The target is a BlaI/MecI/CopY family transcriptional regulator from Parvularcula.

Target sequence: MQSDPSETELRLLKVLWPEGRLSAREIHDAAAVDTGWSFSTTRKTLERMEAKGLIAAEPLHGIKTFVPLRSKLDVVGGLVTRFARNVLDLDGPLPAAAFTGSRLLDEGEAEELEQLLRDLSEGEGDA

Starting nanobody, numbered sequentially along the chain: DVQLQESGGGSVQAGGSLTLSCTASGLSPRYLTMGWYRQAPGKERELIATIGIRGDIYYKDSVQGRFIITRDNTGDNTKSTVTLQMNRLKPEDTAVYYCNTYSILTGEYTWGQGTRVTVSS

Here is the predicted structure of the unmutated complex.
């Protein structure tokens, strides 16, 4: 079963990662700036994300809230690794320069991502 | 791919403790997010705890403080074992517990066969 986030689901994760915990309304309001989605669409997307294991729902003071179950670096690292391997047929990791200009990753995160990608490539070679 | 071997479980009186174990082997098990779900009769499967590749842990609120998840990877990178220490067990904890892994290499989940835990009053 493939559990990678869709483009839509990734947009919601990007809202959650900086905050750590948000209600469905808070997620919707933050994401709607760029999407124009109805709240119903956001709620259905969150349900799919929970079913995939990307987020968990927990009540806080009587309100259903959501937390991310996977870190930004794990999700991005996995997606990049699979893209490089399956689309580009690369045997090694993408260099940090490939992430230049990212609005998602700061320089420290880009360096951590490069190290993760290197580690994932080494693990594959060990197999 | 990934193979899971589960052990532990059984029956215990309320207030007691049990330990579940799940060992993953196959392709690069150190790059698996690992954890436990449980399913009580007539209920949907629910996430209980996870531990990530860098040691980040999530617990469902109802088990936090009672359950402890830990992880040990072999130095030769051939196996990864997650352990769930379940303390102060309650009858509500009665369920089949499933080990679950997510590979950040493949994007795929793997499920264990399930381990029955029964907590009597």
């Amino acid at each position: 079963m493939q559990s990678d986030p869709s483009e839509t689901e990734l947009r919601l994760l990007k809202v959650l990662w900086p905050e750590g915990r948000l209600s469905a309304r808070e997620i919707h309001d933050a994401a709607a700036v760029d999407t124009g989605w109805s709240f119903s669409t956001t709620r259905k997307t969150l349900e799919r994300m929970e079913a995939k294991g990307l987020i968990a729902a927990e009540p806080l003071h009587g309100i259903k809230t959501f937390v991310p179950l996977r870190s930004k670096l794990d999700v991005v690292g996995g997606l990049v690794t699979r893209f490089a391997r399956n689309v580009l047929d690369l045997d090694g990791p993408l260099p940090a320069a490939a992430f230049t200009g990212s609005r998602l990753l700061d320089e420290g995160e880009a360096e951590e991502l490069e190290q993760l990608l290197r580690d994932l490539s080494e693990g594959e070679g060990d197999a | 791919d990934v193979q899971l071997q589960e052990s532990g479980g059984g029956s215990v009186q309320a207030g007691g403790s049990l330990t579940l174990s799940c060992t993953a082997s196959g392709l690069s098990p150190r790059y698996l997010t690992m954890g436990w779900y449980r399913q009580a009769p007539g209920k949907e499967r629910e996430l209980i705890a996870t531990i990530g590749i860098r040691g980040d842990i999530y617990y469902k609120d109802s088990v936090q403080g009672r359950f402890i998840i830990t992880r040990d990877n072999t130095g030769d990178n051939t196996k990864s074992t997650v352990t769930l220490q379940m303390n102060r067990l309650k009858p509500e904890d009665t369920a089949v517990y499933y080990c679950n892994t997510y590979s950040i290499l493949t994007g795929e989940y793997t499920w264990g066969q399930g381990t029955r835990v029964t907590v009597s009053s």

Every structure and binding effect described here is a computational prediction rather than a measurement.

## Step 1: Position 58

The binder's Y58, in CDR2, rests against the target's A56, V67 and L69 and hydrogen bonds to its E58. Is Y to T at position 58 worth synthesizing for tighter binding?

No, it is predicted to bind far worse, and no reliable bound structure emerges. Threonine may be too small and polar for this patch.

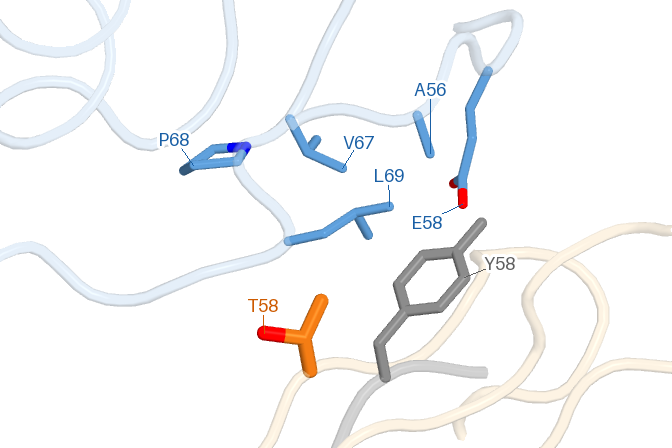
Y to T at position 58, with the old side chain gray, the new one orange, and target residues A56, E58, V67, P68 and L69 blue. The close-ups each come from a single predicted structure, whose polar contacts are dashed; the text follows the consensus of the predictions, so the two can differ.

## Step 2: Positions 54 and 58

The binder's R54 grazes the target's L73, D74 and L116, while Y58 covers the patch around target L69. Do R to S at position 54 and Y to N at position 58 strengthen the hold?

No, predicted binding gets far weaker, again without a dependable pose. Another small polar residue at 58 is a plausible cause, but the edits cannot be separated.

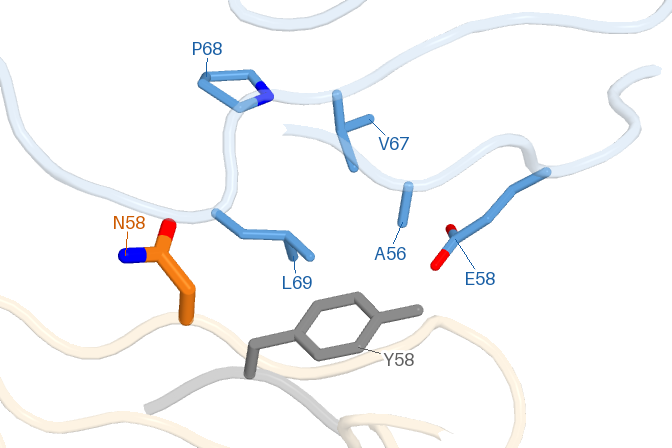
Y to N at position 58, beside target A56, E58, V67 and L69.

## Step 3: Position 109

In CDR3, Y109 leans on the target's K52 and hydrogen bonds to that residue's backbone and to target R70. Which way does binding move with Y to Q at position 109?

Upward, by prediction, and this becomes the working design. Q109 keeps the K52 bond, adds one to target S3, and pairs backbones with target M1. The binder's T106 and E108 also reach target Q2 and M1, respectively. The slimmer glutamine probably lets CDR3 settle along the target's N-terminus.

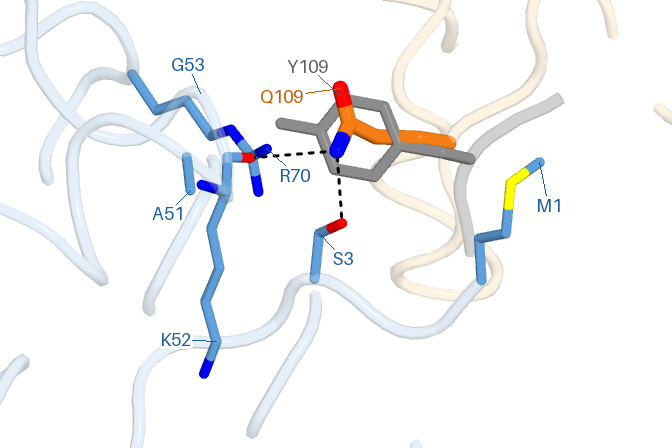
Y to Q at position 109, with target M1, S3, K52 and R70.

## Step 4: Position 54

The binder's R54 now hydrogen bonds to target S71 and forms a salt bridge with target D74. Is R to F at position 54 a gain-of-affinity edit?

No, it reduces predicted affinity. F54 lies against the target's L73 and E112, but a nonpolar ring apparently cannot make up for arginine's charge and hydrogen bonding.

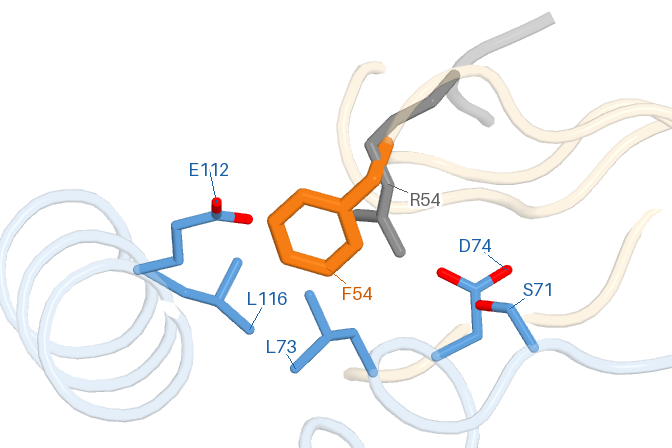
R to F at position 54, among target S71, L73, D74 and E112.

## Step 5: Position 107

The binder's G107 makes a backbone-to-backbone hydrogen bond with target S3. Is binding lower or higher after G to I at position 107?

Lower, as modelled. I107 touches S3 without that bond, and the binder's Y102 and T106 lose their bonds to target D4 and Q2. A branched side chain probably keeps the backbones apart.

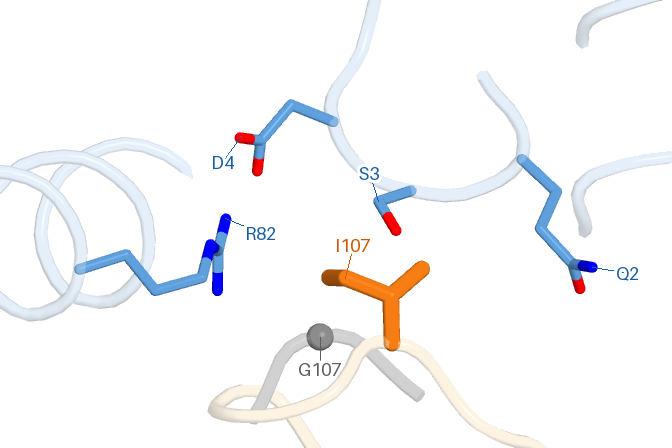
G to I at position 107, next to target Q2, S3 and D4.

## Step 6: Position 53

The binder's I53 sits against target D74. With I to Q at position 53, how does binding compare with the working design?

It is expected to be about the same, so I53 stays. Q53 only brushes D74, suggesting that this side-chain contact contributes little at this stage.

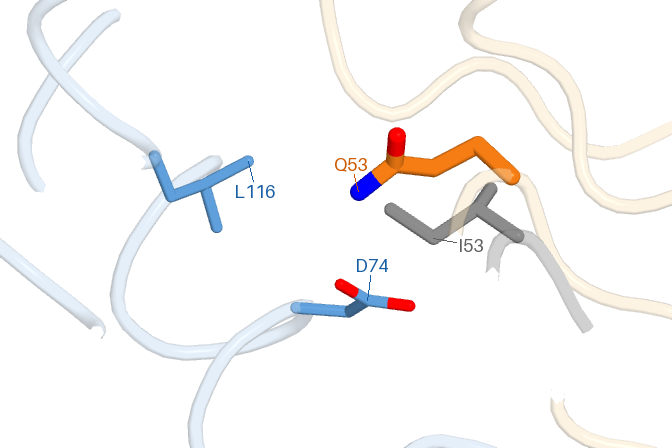
I to Q at position 53, near target D74 and L116.

## Step 7: Positions 31 and 104

The binder's Y31 and I104 both touch target L120, and the I104 backbone bonds to target R82. Is a variant with Y to W at position 31 and I to L at position 104 worth making?

Likely yes: predicted binding improves, and both edits join the working design. W31 covers target D119 and L120, while L104 keeps the R82 bond and trades L120 for target D74. The broader ring or the differently branched side chain may fit better, though neither is tested alone.

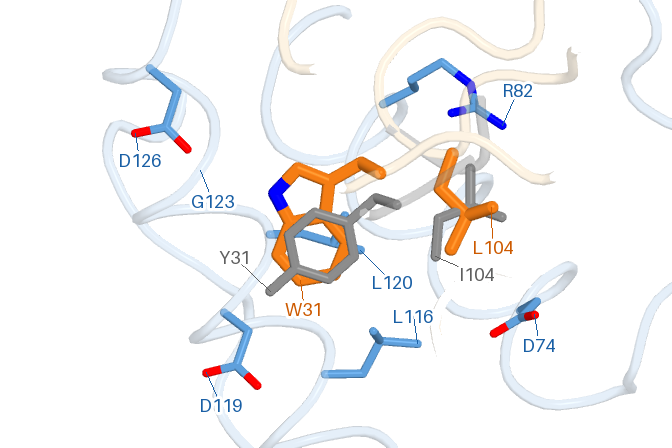
Y to W at position 31 and I to L at position 104, with target D74, R82, D119 and L120.

## Step 8: Positions 28 and 102

The binder's S28 has no lasting contact, while its Y102 lies against target S3 and R70 and hydrogen bonds to target D4. Do S to P at position 28 and Y to V at position 102 tighten the grip?

No, computed binding weakens. P28 finds no stable partner, and V102 loses the D4 bond and scarcely reaches S3 and R70. Valine is probably too short, although proline could also disturb CDR1.

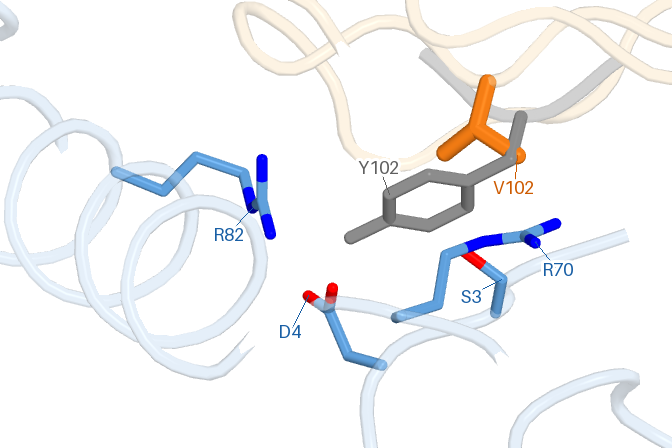
Y to V at position 102, beside target S3, D4 and R70.

## Step 9: Positions 32 and 53

The binder's L32 makes no consistent contact, and its I53 now only skims target D74 and L116. Where does binding go with L to V at position 32 and I to F at position 53?

Downward, in the prediction. V32 remains uninvolved, F53 presses on D74 and L116, and binder L104 gains target L120. These added contacts do not explain the decline, and either edit could be responsible.

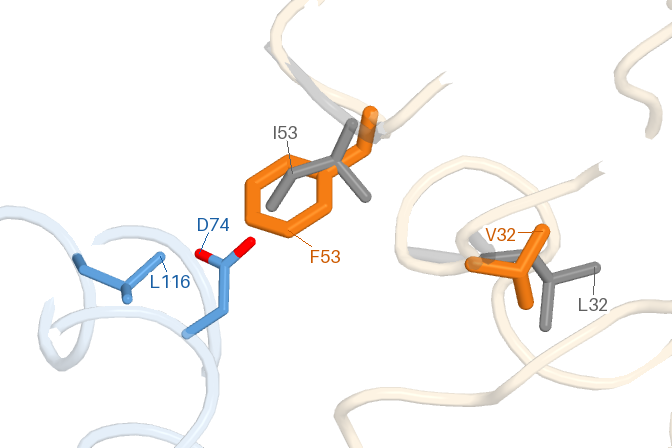
L to V at position 32 and I to F at position 53, with target D74 and L116.

## Step 10: Positions 105 and 106

The binder's L105 touches target L120, and its T106 backbone bonds to target Q2. Do L to Y at position 105 and T to K at position 106 raise affinity?

No, predicted affinity is essentially unchanged, and neither is kept. Y105 meets target R85 and E124 and bonds to R85 through its backbone, but K106 gives up the Q2 bond. Gains and losses may cancel.

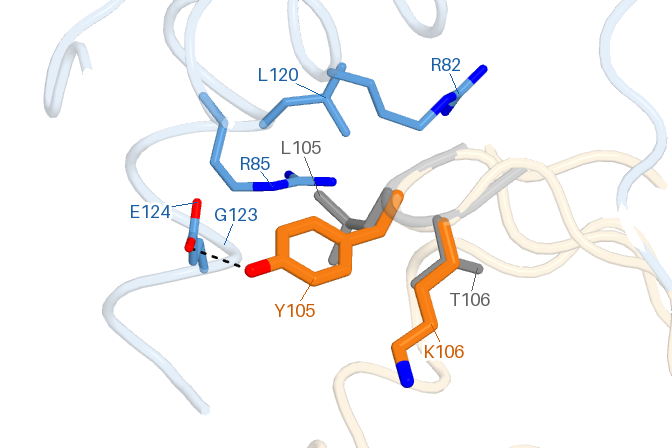
L to Y at position 105 and T to K at position 106, near target R82, R85, L120 and E124.

## Step 11: Position 104

The binder's L104 rests on target D74, with its backbone bonded to target R82. Is binding higher or lower after L to R at position 104?

Far lower, by prediction, with no trustworthy pose to inspect. Although D74 offers an opposite charge, arginine may be too long for the space or be repelled by R82.

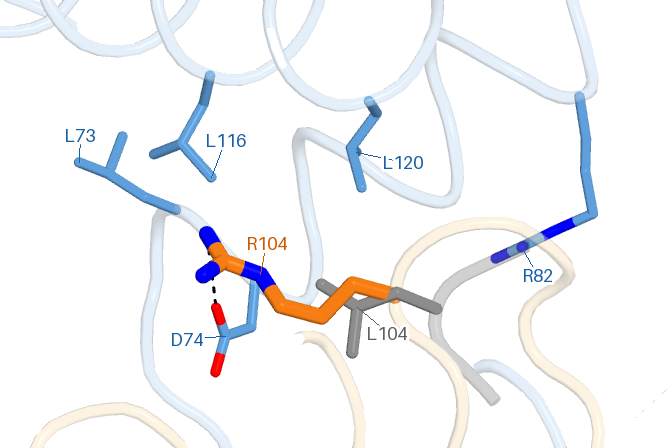
L to R at position 104, among target D74, R82, L116 and L120.

## Step 12: Position 58

The binder's Y58 contacts the target's A56, E58, V67 and L69, hydrogen bonding to E58. How does Y to I at position 58 compare with the working design?

It is predicted to bind more tightly, and the edit is carried forward. I58 touches only L69, while binder I53 regains target D74. Taken with the threonine and asparagine variants, this suggests that hydrophobic bulk matters more here than the ring or its hydrogen bond.

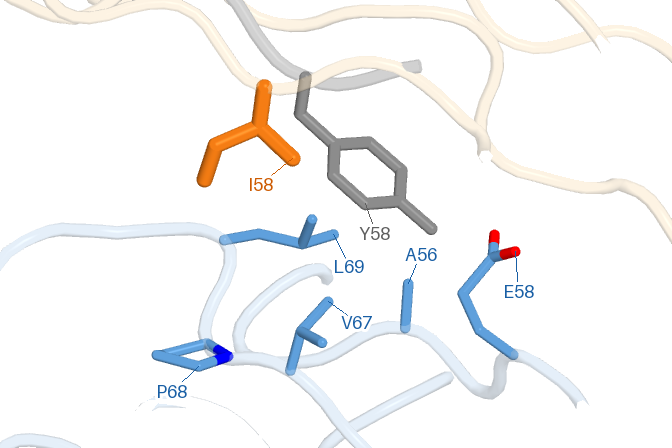
Y to I at position 58, beside target A56, E58, V67 and L69.

## Step 13: Position 109

The binder's Q109 touches target S3 and bonds to the backbones of target M1 and K52. Is the reversal, Q to Y at position 109, worth synthesizing?

No, it is expected to bind far worse. Y109 retains S3 and K52 but loses the M1 bond, and binder E108 also leaves M1. As in step 3, glutamine seems to help the loop hold the target's N-terminus.

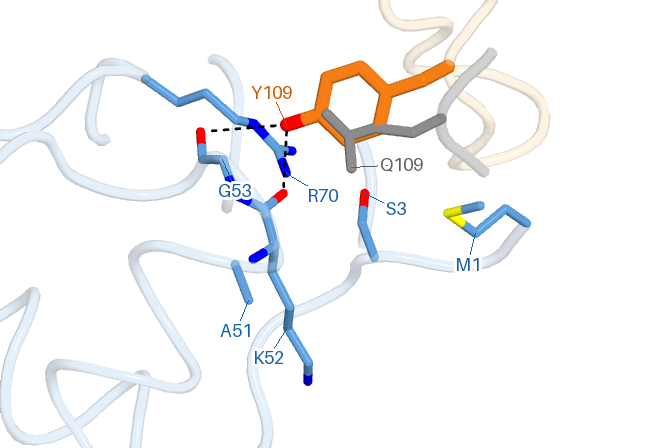
Q to Y at position 109, with target M1, S3 and K52.

## Step 14: Position 52

The binder's G52 lies just within reach of target D74. Does G to S at position 52 strengthen binding?

No, modelled binding stays roughly where it was, and glycine remains. S52 is similarly peripheral to D74, so a small side chain seems tolerated without adding much.

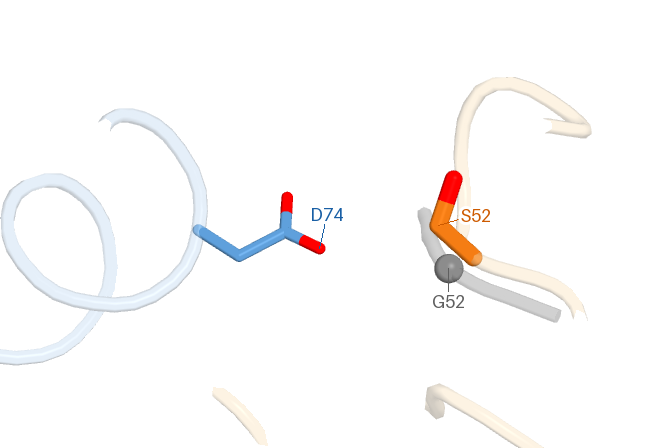
G to S at position 52, near target D74.

## Step 15: Position 53

The binder's I53 now nestles against target D74, L116 and L120, and its backbone bonds to D74. Which direction does binding take with I to F at position 53?

Sharply downward, as computed. F53 still touches D74 and L116 but loses L120 and the backbone bond. Binder W31 also leaves target T81 and L117, and binder R54 leaves L116. The ring probably displaces its neighbors from the target's helices.

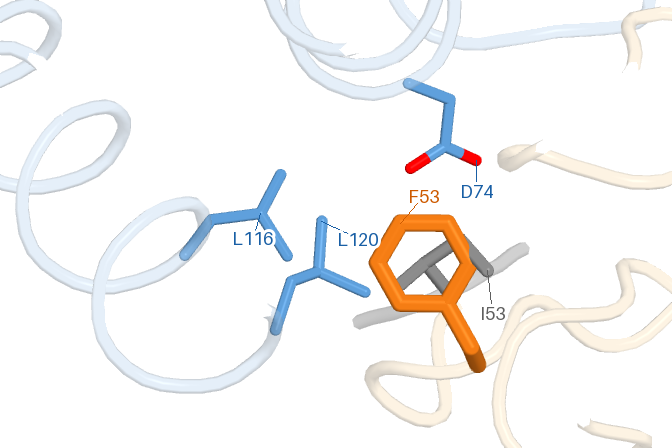
I to F at position 53, against target D74, L116 and L120.

## Step 16: Positions 28 and 53

The binder's S28 grazes target E124, while its I53 holds target D74, L116 and L120. Do S to A at position 28 and I to F at position 53 together improve affinity?

No, predicted affinity falls steeply. A28 has no persistent contact, and F53 repeats the losses of step 15. Phenylalanine alone is enough for a large drop, and alanine does not rescue it.

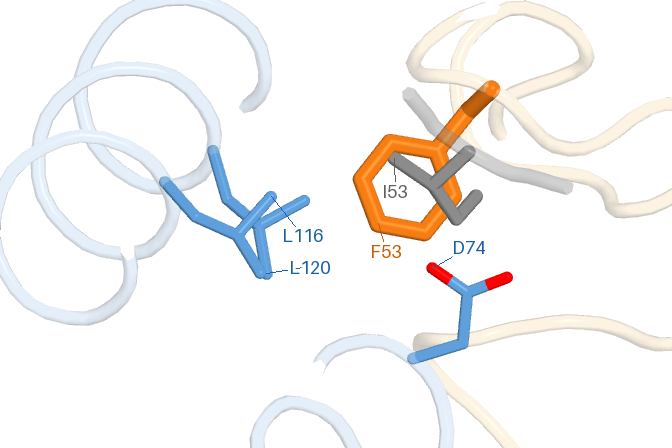
I to F at position 53, with target D74, L116 and L120.

## Step 17: Positions 30 and 102

The binder's R30 brushes target L120 and G123, and its Y102 engages target S3, D4 and R70. Is binding lower or higher after R to S at position 30 and Y to A at position 102?

Much lower, in the prediction. S30 has no steady partner, and A102 loses the D4 bond and hardly meets S3 or R70. This again points to the tyrosine, though both of its replacements come with a second edit.

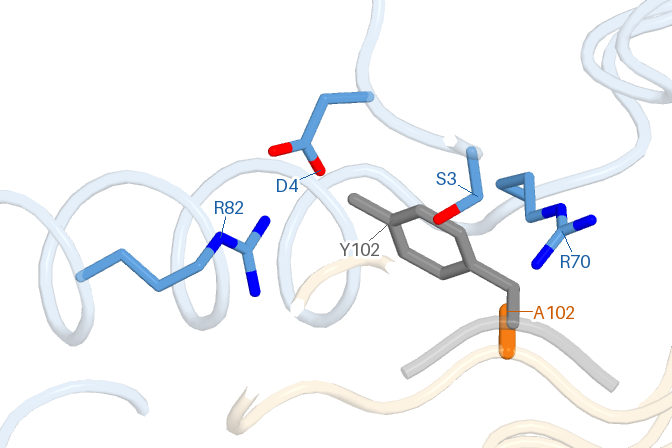
Y to A at position 102, beside target S3, D4 and R70.

## Step 18: Position 54

The binder's R54 now lies along target L73 and L116 and forms a salt bridge with target E112. How does the variant with R to E at position 54 bind?

It is predicted to bind far more weakly than the working design. E54 keeps L116 but places a negative charge beside E112, probably turning attraction into repulsion.

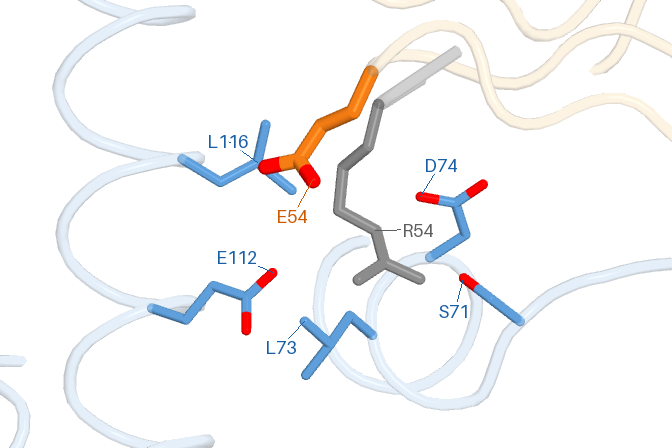
R to E at position 54, among target L73, D74, E112 and L116.

## What this target wants

The best design overall carries Y to W at position 31, Y to I at position 58, I to L at position 104 and Y to Q at position 109. It is predicted to bind far better than the start, with a confidently modelled interface.

Final sequence: DVQLQESGGGSVQAGGSLTLSCTASGLSPRWLTMGWYRQAPGKERELIATIGIRGDIIYKDSVQGRFIITRDNTGDNTKSTVTLQMNRLKPEDTAVYYCNTYSLLTGEQTWGQGTRVTVSS

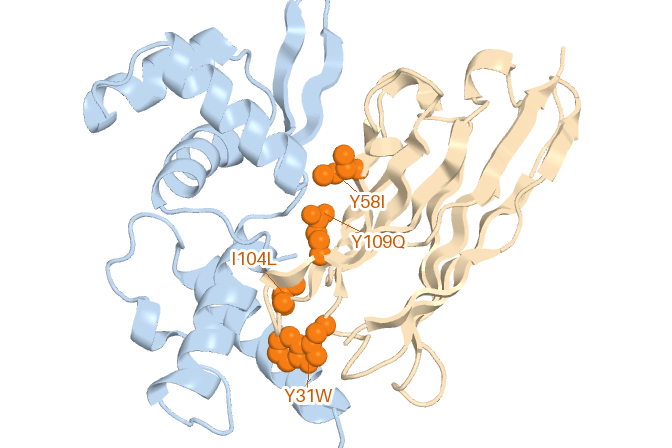
The whole final complex, with the target pale blue, the binder pale orange, and side chains that differ from the start as orange spheres.

The predictions favor a CDR3 that runs closely along the target's N-terminus, with the backbones of binder T106, G107 and Q109 bonding to target Q2, S3 and M1. They prefer glycine to isoleucine at 107 and glutamine to tyrosine at 109. Binder Y102, which reaches target D4 and R70, also appears worth keeping.

Against the target's helices, they favor binder W31 near target T81, L117, L120 and E124, and binder L104 near target D74 and G78, although these edits are only supported as a pair. CDR2 does best with a medium-sized side chain at 53, a positive R54 facing target E112, and a compact hydrophobic I58 on target L69.

The binder changes to avoid are small polar residues at 58, phenylalanine at 53, loss or reversal of the charge at 54, and arginine at 104. Fit seems to matter more than how much a side chain touches: I58 contacts less of the target than Y58, yet is predicted to bind better.